# Residue replacements in a minibinder against holo-[acyl-carrier-protein] synthase

The target is holo-[acyl-carrier-protein] synthase from Lactobacillaceae.

Target sequence: MIIGIGNDVAELDRFKEHVLQNDGFARKVLTPAELAVYETLEETGQVRFLAGRFSVKESFAKALGTGIGKGVAFQDIQTINNQQGKPITSARIFHGRILTTITHSRTEAYTIVLLED

Starting binder: SSEELREALREFIRESPDPRTRRIVRTLLRLLERLRAAGIDGEPDGKEMARFLQRELDRLIAREQ

Structure prediction before any mutation:
Amino acid sequence: MIIGIGNDVAELDRFKEHVLQNDGFARKVLTPAELAVYETLEETGQVRFLAGRFSVKESFAKALGTGIGKGVAFQDIQTINNQQGKPITSARIFHGRILTTITHSRTEAYTIVLLED
Amino acid sequence: SSEELREALREFIRESPDPRTRRIVRTLLRLLERLRAAGIDGEPDGKEMARFLQRELDRLIAREQ
Repeated sequence: MIIGIGNDVAELDRFKEHVLQNDGFARKVLTPAELAVYETLEETGQVRFLAGRFSVKESFAKALGTGIGKGVAFQDIQTINNQQGKPITSARIFHGRILTTITHSRTEAYTIVLLED
Repeated sequence: SSEELREALREFIRESPDPRTRRIVRTLLRLLERLRAAGIDGEPDGKEMARFLQRELDRLIAREQ
């Protein structure tokens, strides 16, 4: 049974200063496992990764019908690519199927999350 | 890219065991194809396109209940 679908667009420019200044924003948003991946990337990759993962968490919260900060925290939602490069999302607060897509343009990350129980 | 998004939605259809989910996602995919054919497809125009799609998704889900 479908629980919901959420989508989100995050502008890459929004994240550039957080990456350049290394101001703690990435550590607040990314889970430890996501952060480990982030830290292996060059600066441009870090901006795209951070924007993408931020946007997935927003999309997840929309799909659940709540929004971030209303019982859903950034640290509750984790997306790690499998060996084939497919994003695999897990969440502490949802145990059904989570289907995630992440795409980028030159200026934006665009995401969709589908929740199925 | 826009094509990557459409392919991801086709994958959601293939992976979902729920006929309602498949119908909803097919309807969304058809809407996106019509927008592309009308020349308003391409890069999402920021948050406005995302809000439009979210409203349509919410309506489709409600109708399937």

All structures and outcomes here are computed rather than measured, so real binding may differ.

## Round 1: leucine 5 to methionine, alanine 50 to serine

In the starting parent, Leu5 of helix 1 touches target Ile112. Ala50 of helix 3 rests on target Val9 and hydrogen-bonds through its backbone to target Asn7.

The pair is predicted to be strongly beneficial and gives the new parent. Met5 additionally reaches target Thr101, Thr103 and Tyr110, while Ser50 adds a side-chain hydrogen bond to target Asn7. Methionine's flexible reach, serine's hydroxyl or both could explain the gain.

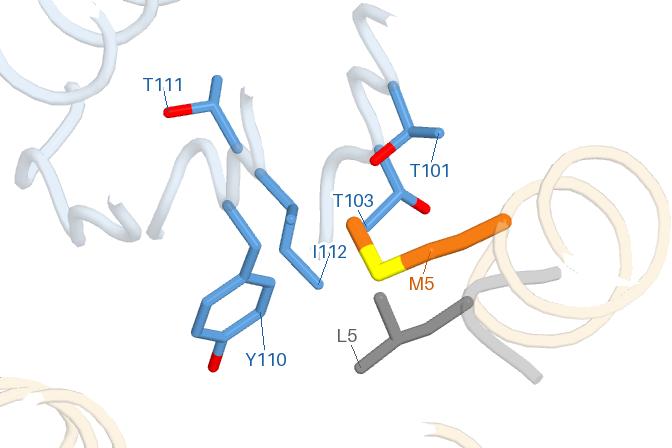
Leucine 5 (gray) to methionine (orange), with target Thr101, Thr103, Tyr110, Thr111 and Ile112 (blue). The close-ups each come from a single predicted structure, whose polar contacts are dashed; only those that persist from model to model count as bonds in the text.

## Round 2: aspartate 18 to proline, glutamine 54 to tyrosine

Loop residue Asp18 hydrogen-bonds to the backbone of target Met1, near target Glu116. Gln54 of helix 3 bonds to the target's Ile5 and Asn7 backbone and Asn7 side chain.

The predicted effect is strongly deleterious, and the parent stays. The binder can no longer be placed reliably. Tyrosine probably cannot reproduce the bonds of glutamine's amide, though proline may also disturb the loop.

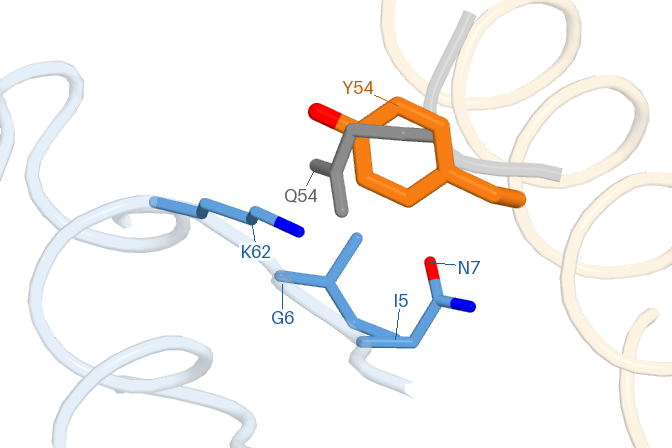
Glutamine 54 to tyrosine, with target Ile5, Gly6, Asn7 and Lys62.

## Round 3: glutamate 15 to tryptophan, arginine 20 to serine

Glu15 of helix 1 forms a salt bridge with target Arg97, and Arg20 of helix 2 lies against target Met1.

These replacements are predicted to be deleterious and are dropped. The binder shifts, with Trp15 meeting target Lys86 and Ser20 finding no lasting partner. Losing either original contact may be responsible.

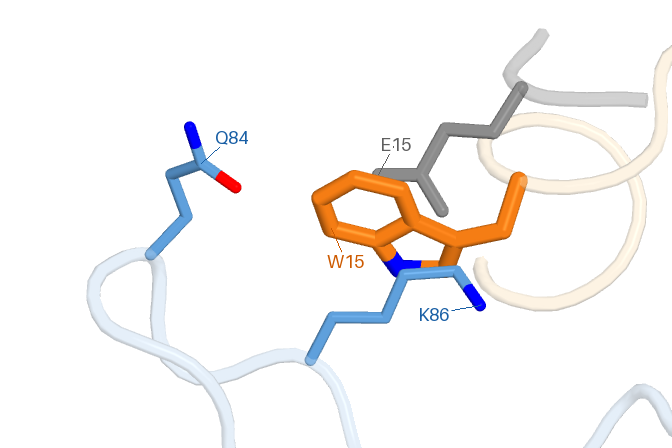
Glutamate 15 to tryptophan, with target Gln84 and Lys86 and the old binder overlaid on the new pose.

## Round 4: lysine 47 to phenylalanine

Lys47 of helix 3 sits near another positive residue, target Arg14.

Phenylalanine is predicted to be deleterious, so lysine stays. The ring removes the like-charge pairing and touches target Val9 and Glu11, so the contacts do not explain the result.

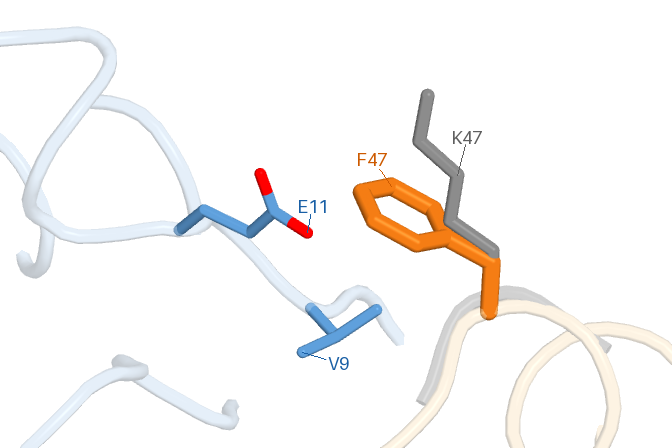
Lysine 47 to phenylalanine, with target Val9 and Glu11.

## Round 5: serine 2 to glycine, glutamate 56 to glutamine

The binder's Ser2 backbone hydrogen-bonds to target Thr103, whereas Glu56 of helix 3 has no consistent target contact.

The change is predicted to be neutral and is not kept. Gly2 only grazes target Thr103, suggesting that the bond matters little.

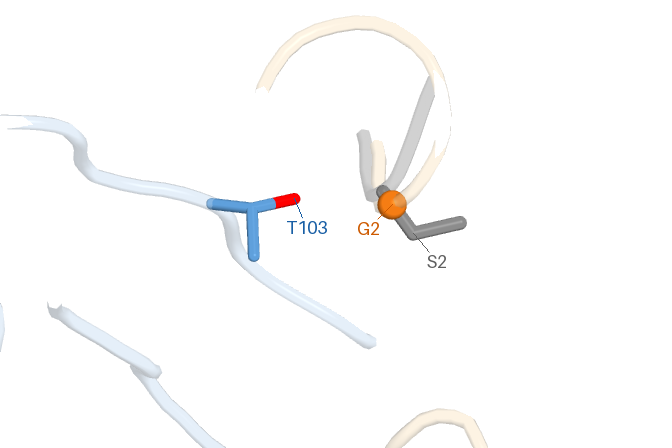
Serine 2 to glycine, with target Thr103.

## Round 6: leucine 9 to methionine, threonine 21 to aspartate

Leu9 of helix 1 brushes target Leu99. Thr21 of helix 2 touches target Ile2 and hydrogen-bonds to target Glu116.

Predicted to be strongly deleterious, the pair is discarded. Met9 reaches target Ile112, and Asp21 pairs with target Arg97 but lies near the negative Glu116. The binder shifts, and its Met5 leaves target Thr101 and Thr103. That displacement may be the cost, but neither replacement is isolated.

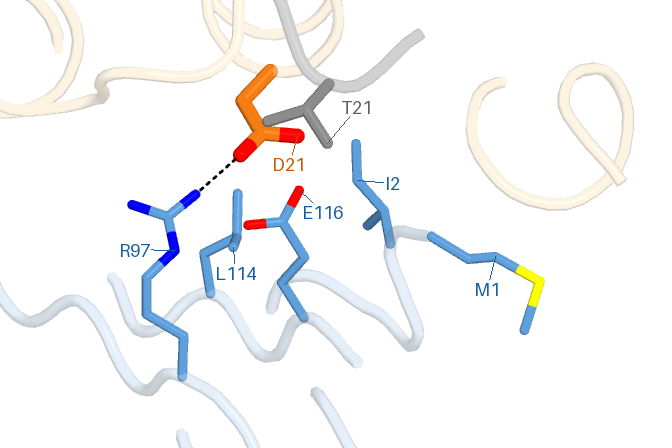
Threonine 21 to aspartate, with target Met1, Ile2, Arg97, Leu114 and Glu116.

## Round 7: glycine 46 to lysine

Gly46 of helix 3 scarcely reaches target Val9 and Glu108.

Lysine is predicted to be neutral, and the parent stands. It rests against both residues, but binder Met5 loses target Thr103, perhaps offsetting any gain.

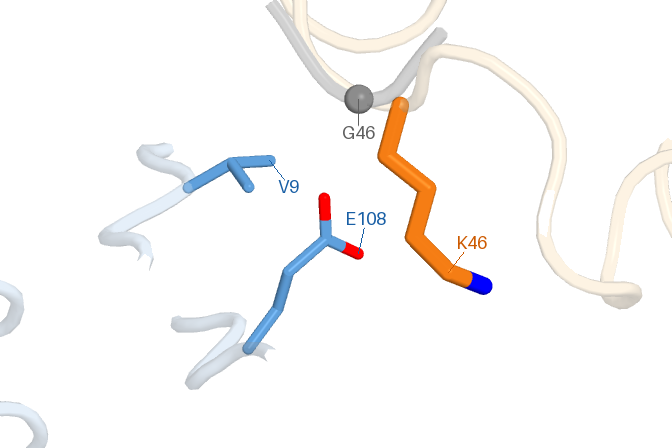
Glycine 46 to lysine, with target Val9 and Glu108.

## Round 8: leucine 28 to glycine, leucine 53 to asparagine

Leu28 of helix 2 lightly contacts target Ile5 and Ile112, and Leu53 of helix 3 leans on target Asn7.

Together the replacements are predicted to be strongly deleterious and are rejected. No dependable binding arrangement emerges. Removing two hydrophobic, helix-favoring side chains may weaken the binder's own fold.

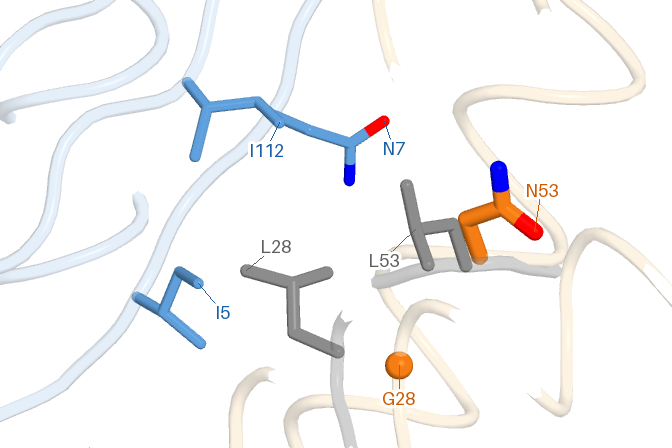
Leucine 53 to asparagine and leucine 28 to glycine, with target Ile5, Asn7 and Ile112.

## Round 9: threonine 21 to aspartate, glutamine 54 to arginine

Binder Thr21 hydrogen-bonds to target Glu116, and binder Gln54 to target Ile5 and Asn7.

The parent survives, as this variant is predicted to be strongly deleterious. Its position on the target is uncertain, as in round 2. Both rounds remove Gln54, which points to its hydrogen bonds without proving their role.

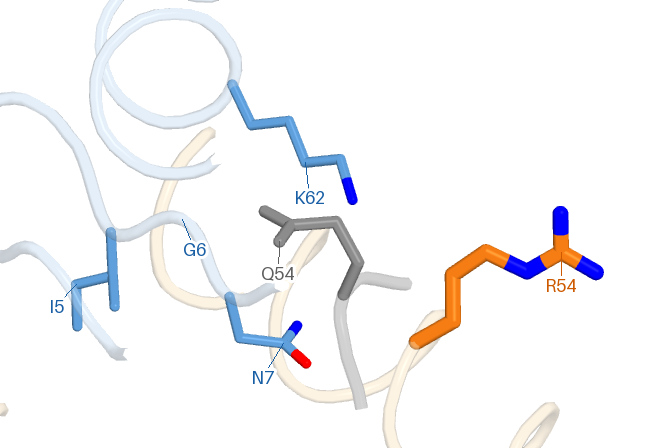
Glutamine 54 to arginine, overlaid on the earlier pose, with target Ile5, Gly6, Asn7 and Lys62.

## Round 10: leucine 9 to methionine, serine 16 to lysine

Binder Leu9 skims target Leu99, and loop residue Ser16 hydrogen-bonds to target Glu116.

This combination is predicted to be strongly deleterious and is set aside. Met9 contacts target Leu99 and Ile112, while Lys16 loses the bond and brushes the positive target Arg97. Met9 is a suspect shared with round 6, although lysine's charge could contribute.

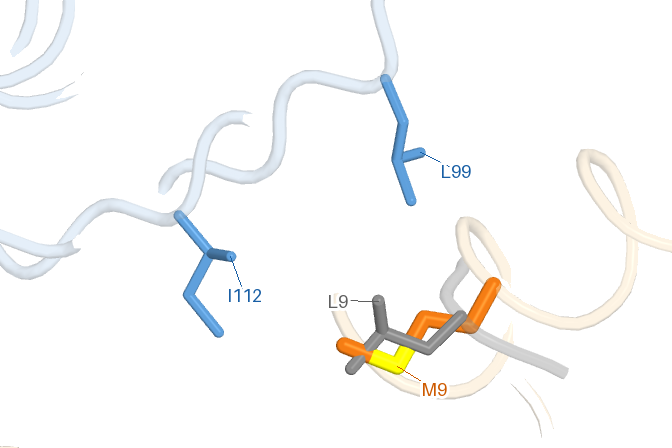
Leucine 9 to methionine, with target Leu99 and Ile112.

## Round 11: phenylalanine 12 to tyrosine

Phe12 of helix 1 lies across target Arg97, Leu99, Leu114 and Glu116.

Tyrosine is predicted to be beneficial and enters the parent. The ring keeps its hydrophobic seat, and the new hydroxyl can hydrogen-bond to target Glu116. This apparently outweighs the loss of bonds from binder Ser16 and Asp18.

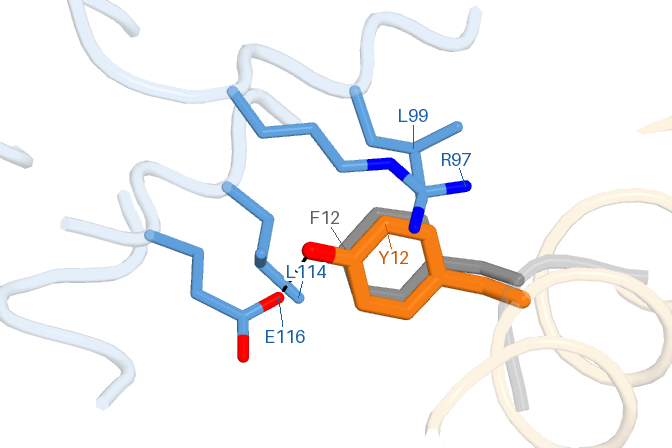
Phenylalanine 12 to tyrosine, with target Arg97, Leu99, Leu114 and Glu116.

## Round 12: lysine 47 to threonine

In this parent, Lys47 only grazes target Val9.

The replacement is predicted to be neutral and is not adopted. Threonine makes the same marginal contact, which probably explains why little changes.

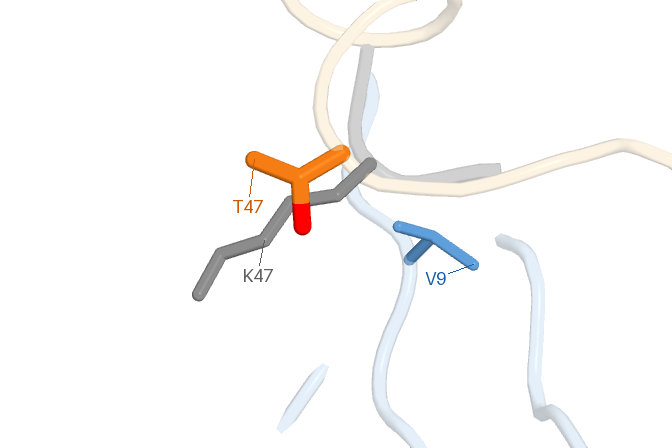
Lysine 47 to threonine, with target Val9.

## Round 13: methionine 49 to tryptophan, isoleucine 61 to tyrosine

On helix 3, Met49 touches target Tyr110, and Ile61 covers target Ile2, Gly4 and Ile5.

A strongly deleterious effect is predicted, so neither replacement is kept. Yet Trp49 adds target Val9, and Tyr61 hydrogen-bonds to the backbone of target Ile3. These gains leave the outcome unexplained, though the bulky rings may strain the fit.

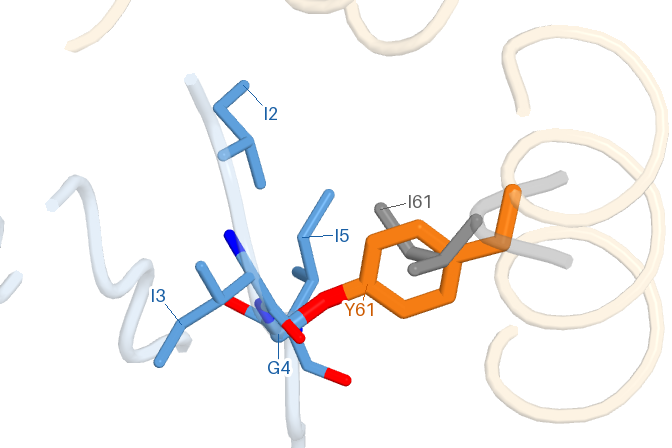
Isoleucine 61 to tyrosine, with target Ile2, Ile3, Gly4 and Ile5.

## Round 14: serine 1 to glycine, threonine 21 to aspartate

The backbone of binder Ser1 bonds to target Thr103. Binder Thr21 still touches target Ile2 and bonds to target Glu116.

The pair is predicted to be beneficial, and both replacements carry forward. Gly1 makes no lasting contact. Asp21 lies against target Met1 and Ile2 and, along with binder Arg20, hydrogen-bonds to the Ile2 backbone, perhaps outweighing repulsion from target Glu116. Unlike in rounds 6 and 9, Asp21 comes without Met9 or Arg54, and Tyr12 now supplies a bond to Glu116. Either difference, or Gly1, could account for the reversal.

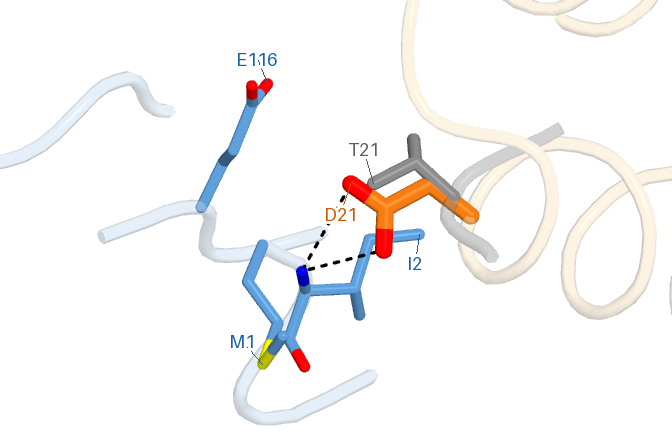
Threonine 21 to aspartate, with target Met1, Ile2 and Glu116.

## Round 15: methionine 5 to leucine, aspartate 21 to lysine

Binder Met5 spans target Thr101, Thr103, Tyr110, Thr111 and Ile112, while binder Asp21 holds the backbone of target Ile2.

These changes are predicted to be strongly deleterious, leaving the parent in place. The binder has no well-defined placement. Leucine's shorter reach, the charge reversal or both may be at fault.

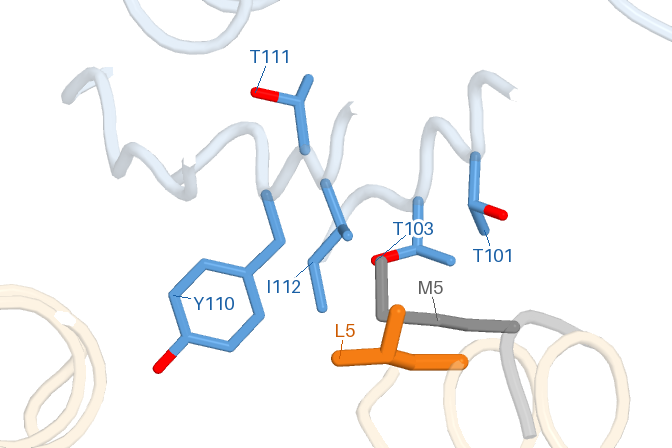
Methionine 5 to leucine, with target Thr101, Thr103, Tyr110, Thr111 and Ile112.

## Round 16: valine 25 to alanine, leucine 28 to phenylalanine

On helix 2, Val25 brushes target Ile2 and Leu114, and Leu28 now rests on target Ile5 and Ile112.

The variant is predicted to be strongly deleterious and is dropped. Ala25 loses contact, while Phe28 keeps leucine's partners. Binder Met5 and Tyr12 both lose some packing, suggesting that reshaping helix 2 unsettles helix 1.

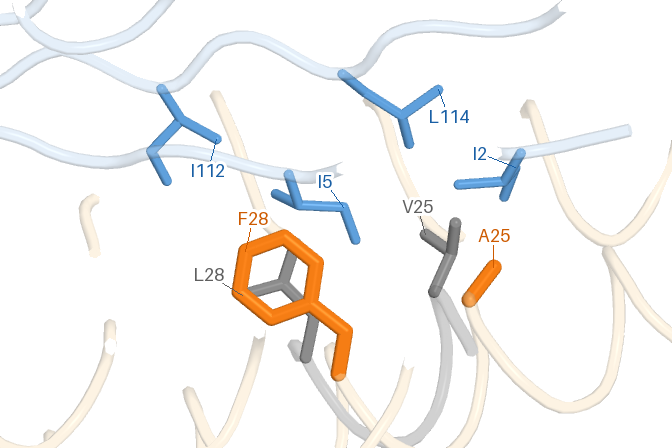
Leucine 28 to phenylalanine and valine 25 to alanine, with target Ile2, Ile5, Ile112 and Leu114.

## Round 17: glycine 46 to isoleucine, lysine 47 to phenylalanine

Binder Gly46 skims target Val9 and Glu108, and binder Lys47 now has no regular target partner.

The predicted effect is neutral, so the parent remains. Both new side chains touch target Val9, and Phe47 reaches target Glu11. Binder Ser50 loses Val9, so packing may simply be redistributed. The contacts do not show why Phe47 is tolerated here but not in round 4.

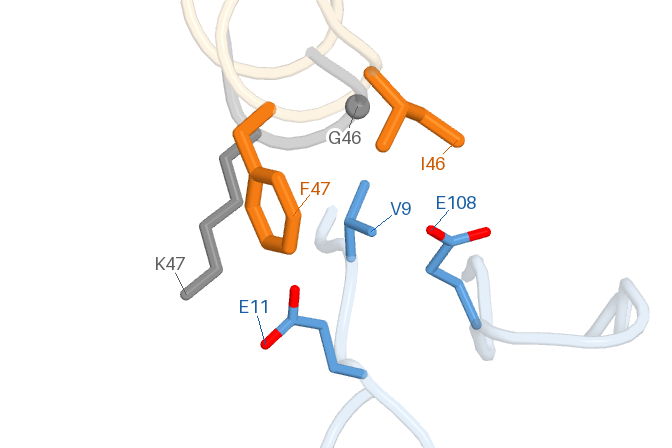
Lysine 47 to phenylalanine and glycine 46 to isoleucine, with target Val9, Glu11 and Glu108.

## Round 18: glycine 46 to proline, leucine 57 to valine

On helix 3, Gly46 borders target Val9 and Glu108, and Leu57 contacts target Ile5.

This pair is predicted to be neutral and is not retained. Pro46 meets target Val9 and Val57 keeps target Ile5, so a smaller hydrophobic residue seems adequate at position 57.

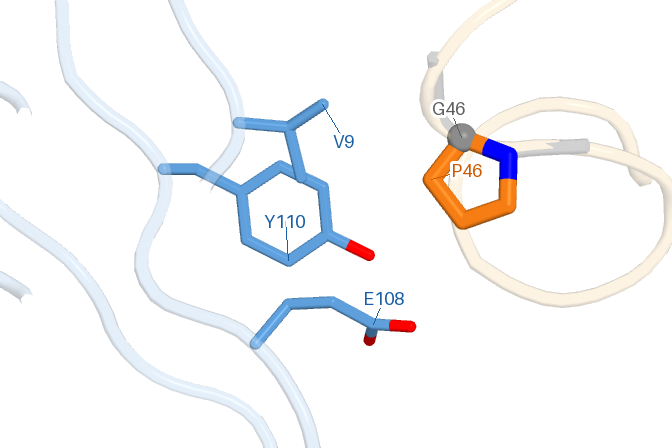
Glycine 46 to proline, with target Val9, Glu108 and Tyr110.

## Round 19: serine 2 to aspartate

Binder Ser2 touches and hydrogen-bonds to target Thr103.

Aspartate is predicted to be neutral, and serine stays. Asp2 hardly reaches that threonine, again suggesting a dispensable contact.

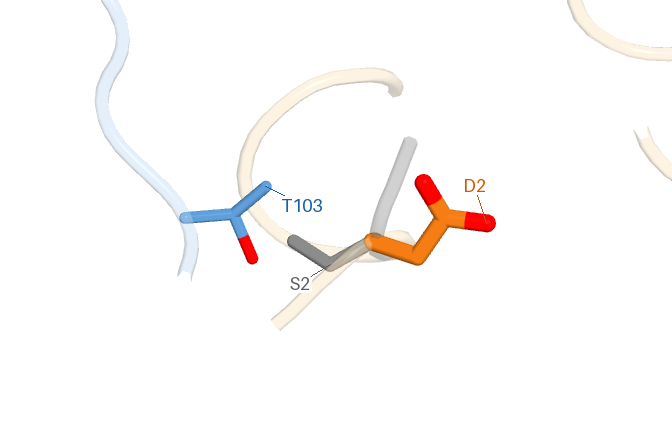
Serine 2 to aspartate, with target Thr103.

## The resulting design

The best design comes from round 14 and carries Gly1, Met5, Tyr12, Asp21 and Ser50. Together these are predicted to be strongly beneficial relative to the start, and the interface is modelled with confidence.

Final binder: GSEEMREALREYIRESPDPRDRRIVRTLLRLLERLRAAGIDGEPDGKEMSRFLQRELDRLIAREQ

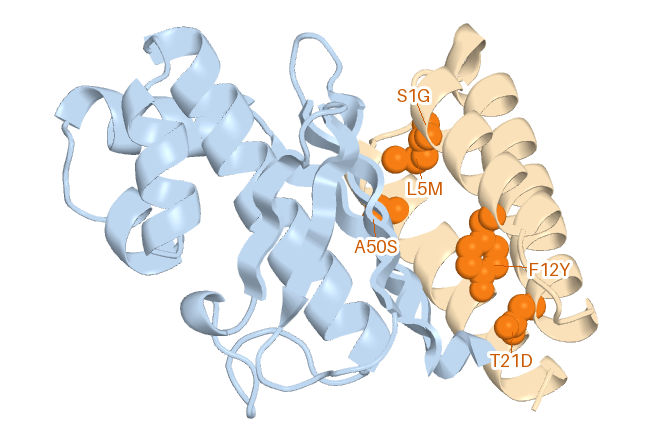
The final complex, with the target pale blue, the binder pale orange and side chains that differ from the start as orange spheres.

## What the predictions favor

The predictions favor a binder that covers the hydrophobic residues of the target's strands and hydrogen-bonds to their available backbone. On helix 1, this means a long, flexible methionine at position 5 and a tyrosine at 12, whose ring covers target Leu99 and Leu114 while its hydroxyl reaches Glu116. Only the tyrosine's benefit is isolated by a single replacement.

Among the binder's polar residues, Gln54 and the small Ser50 engage target Asn7, while Arg20 and Asp21 engage the backbone of target Ile2. Asp21 is favored in only one of the combinations tried. Aliphatic side chains at binder positions 24, 28, 32, 53, 57 and 61 complete the packing, mostly on target Ile2, Ile5 and Ile112.

Binder positions 2, 46 and 56 tolerate change without gain, and no replacement at 47 helps. Paired replacements argue, less directly, against removing Gln54, giving up Glu15 and Arg20, introducing Met9, or placing lysine at 16 or 21. They also disfavor stripping hydrophobic side chains from 25, 28 and 53, or putting large rings at 28, 49 and 61, even where those rings add contacts.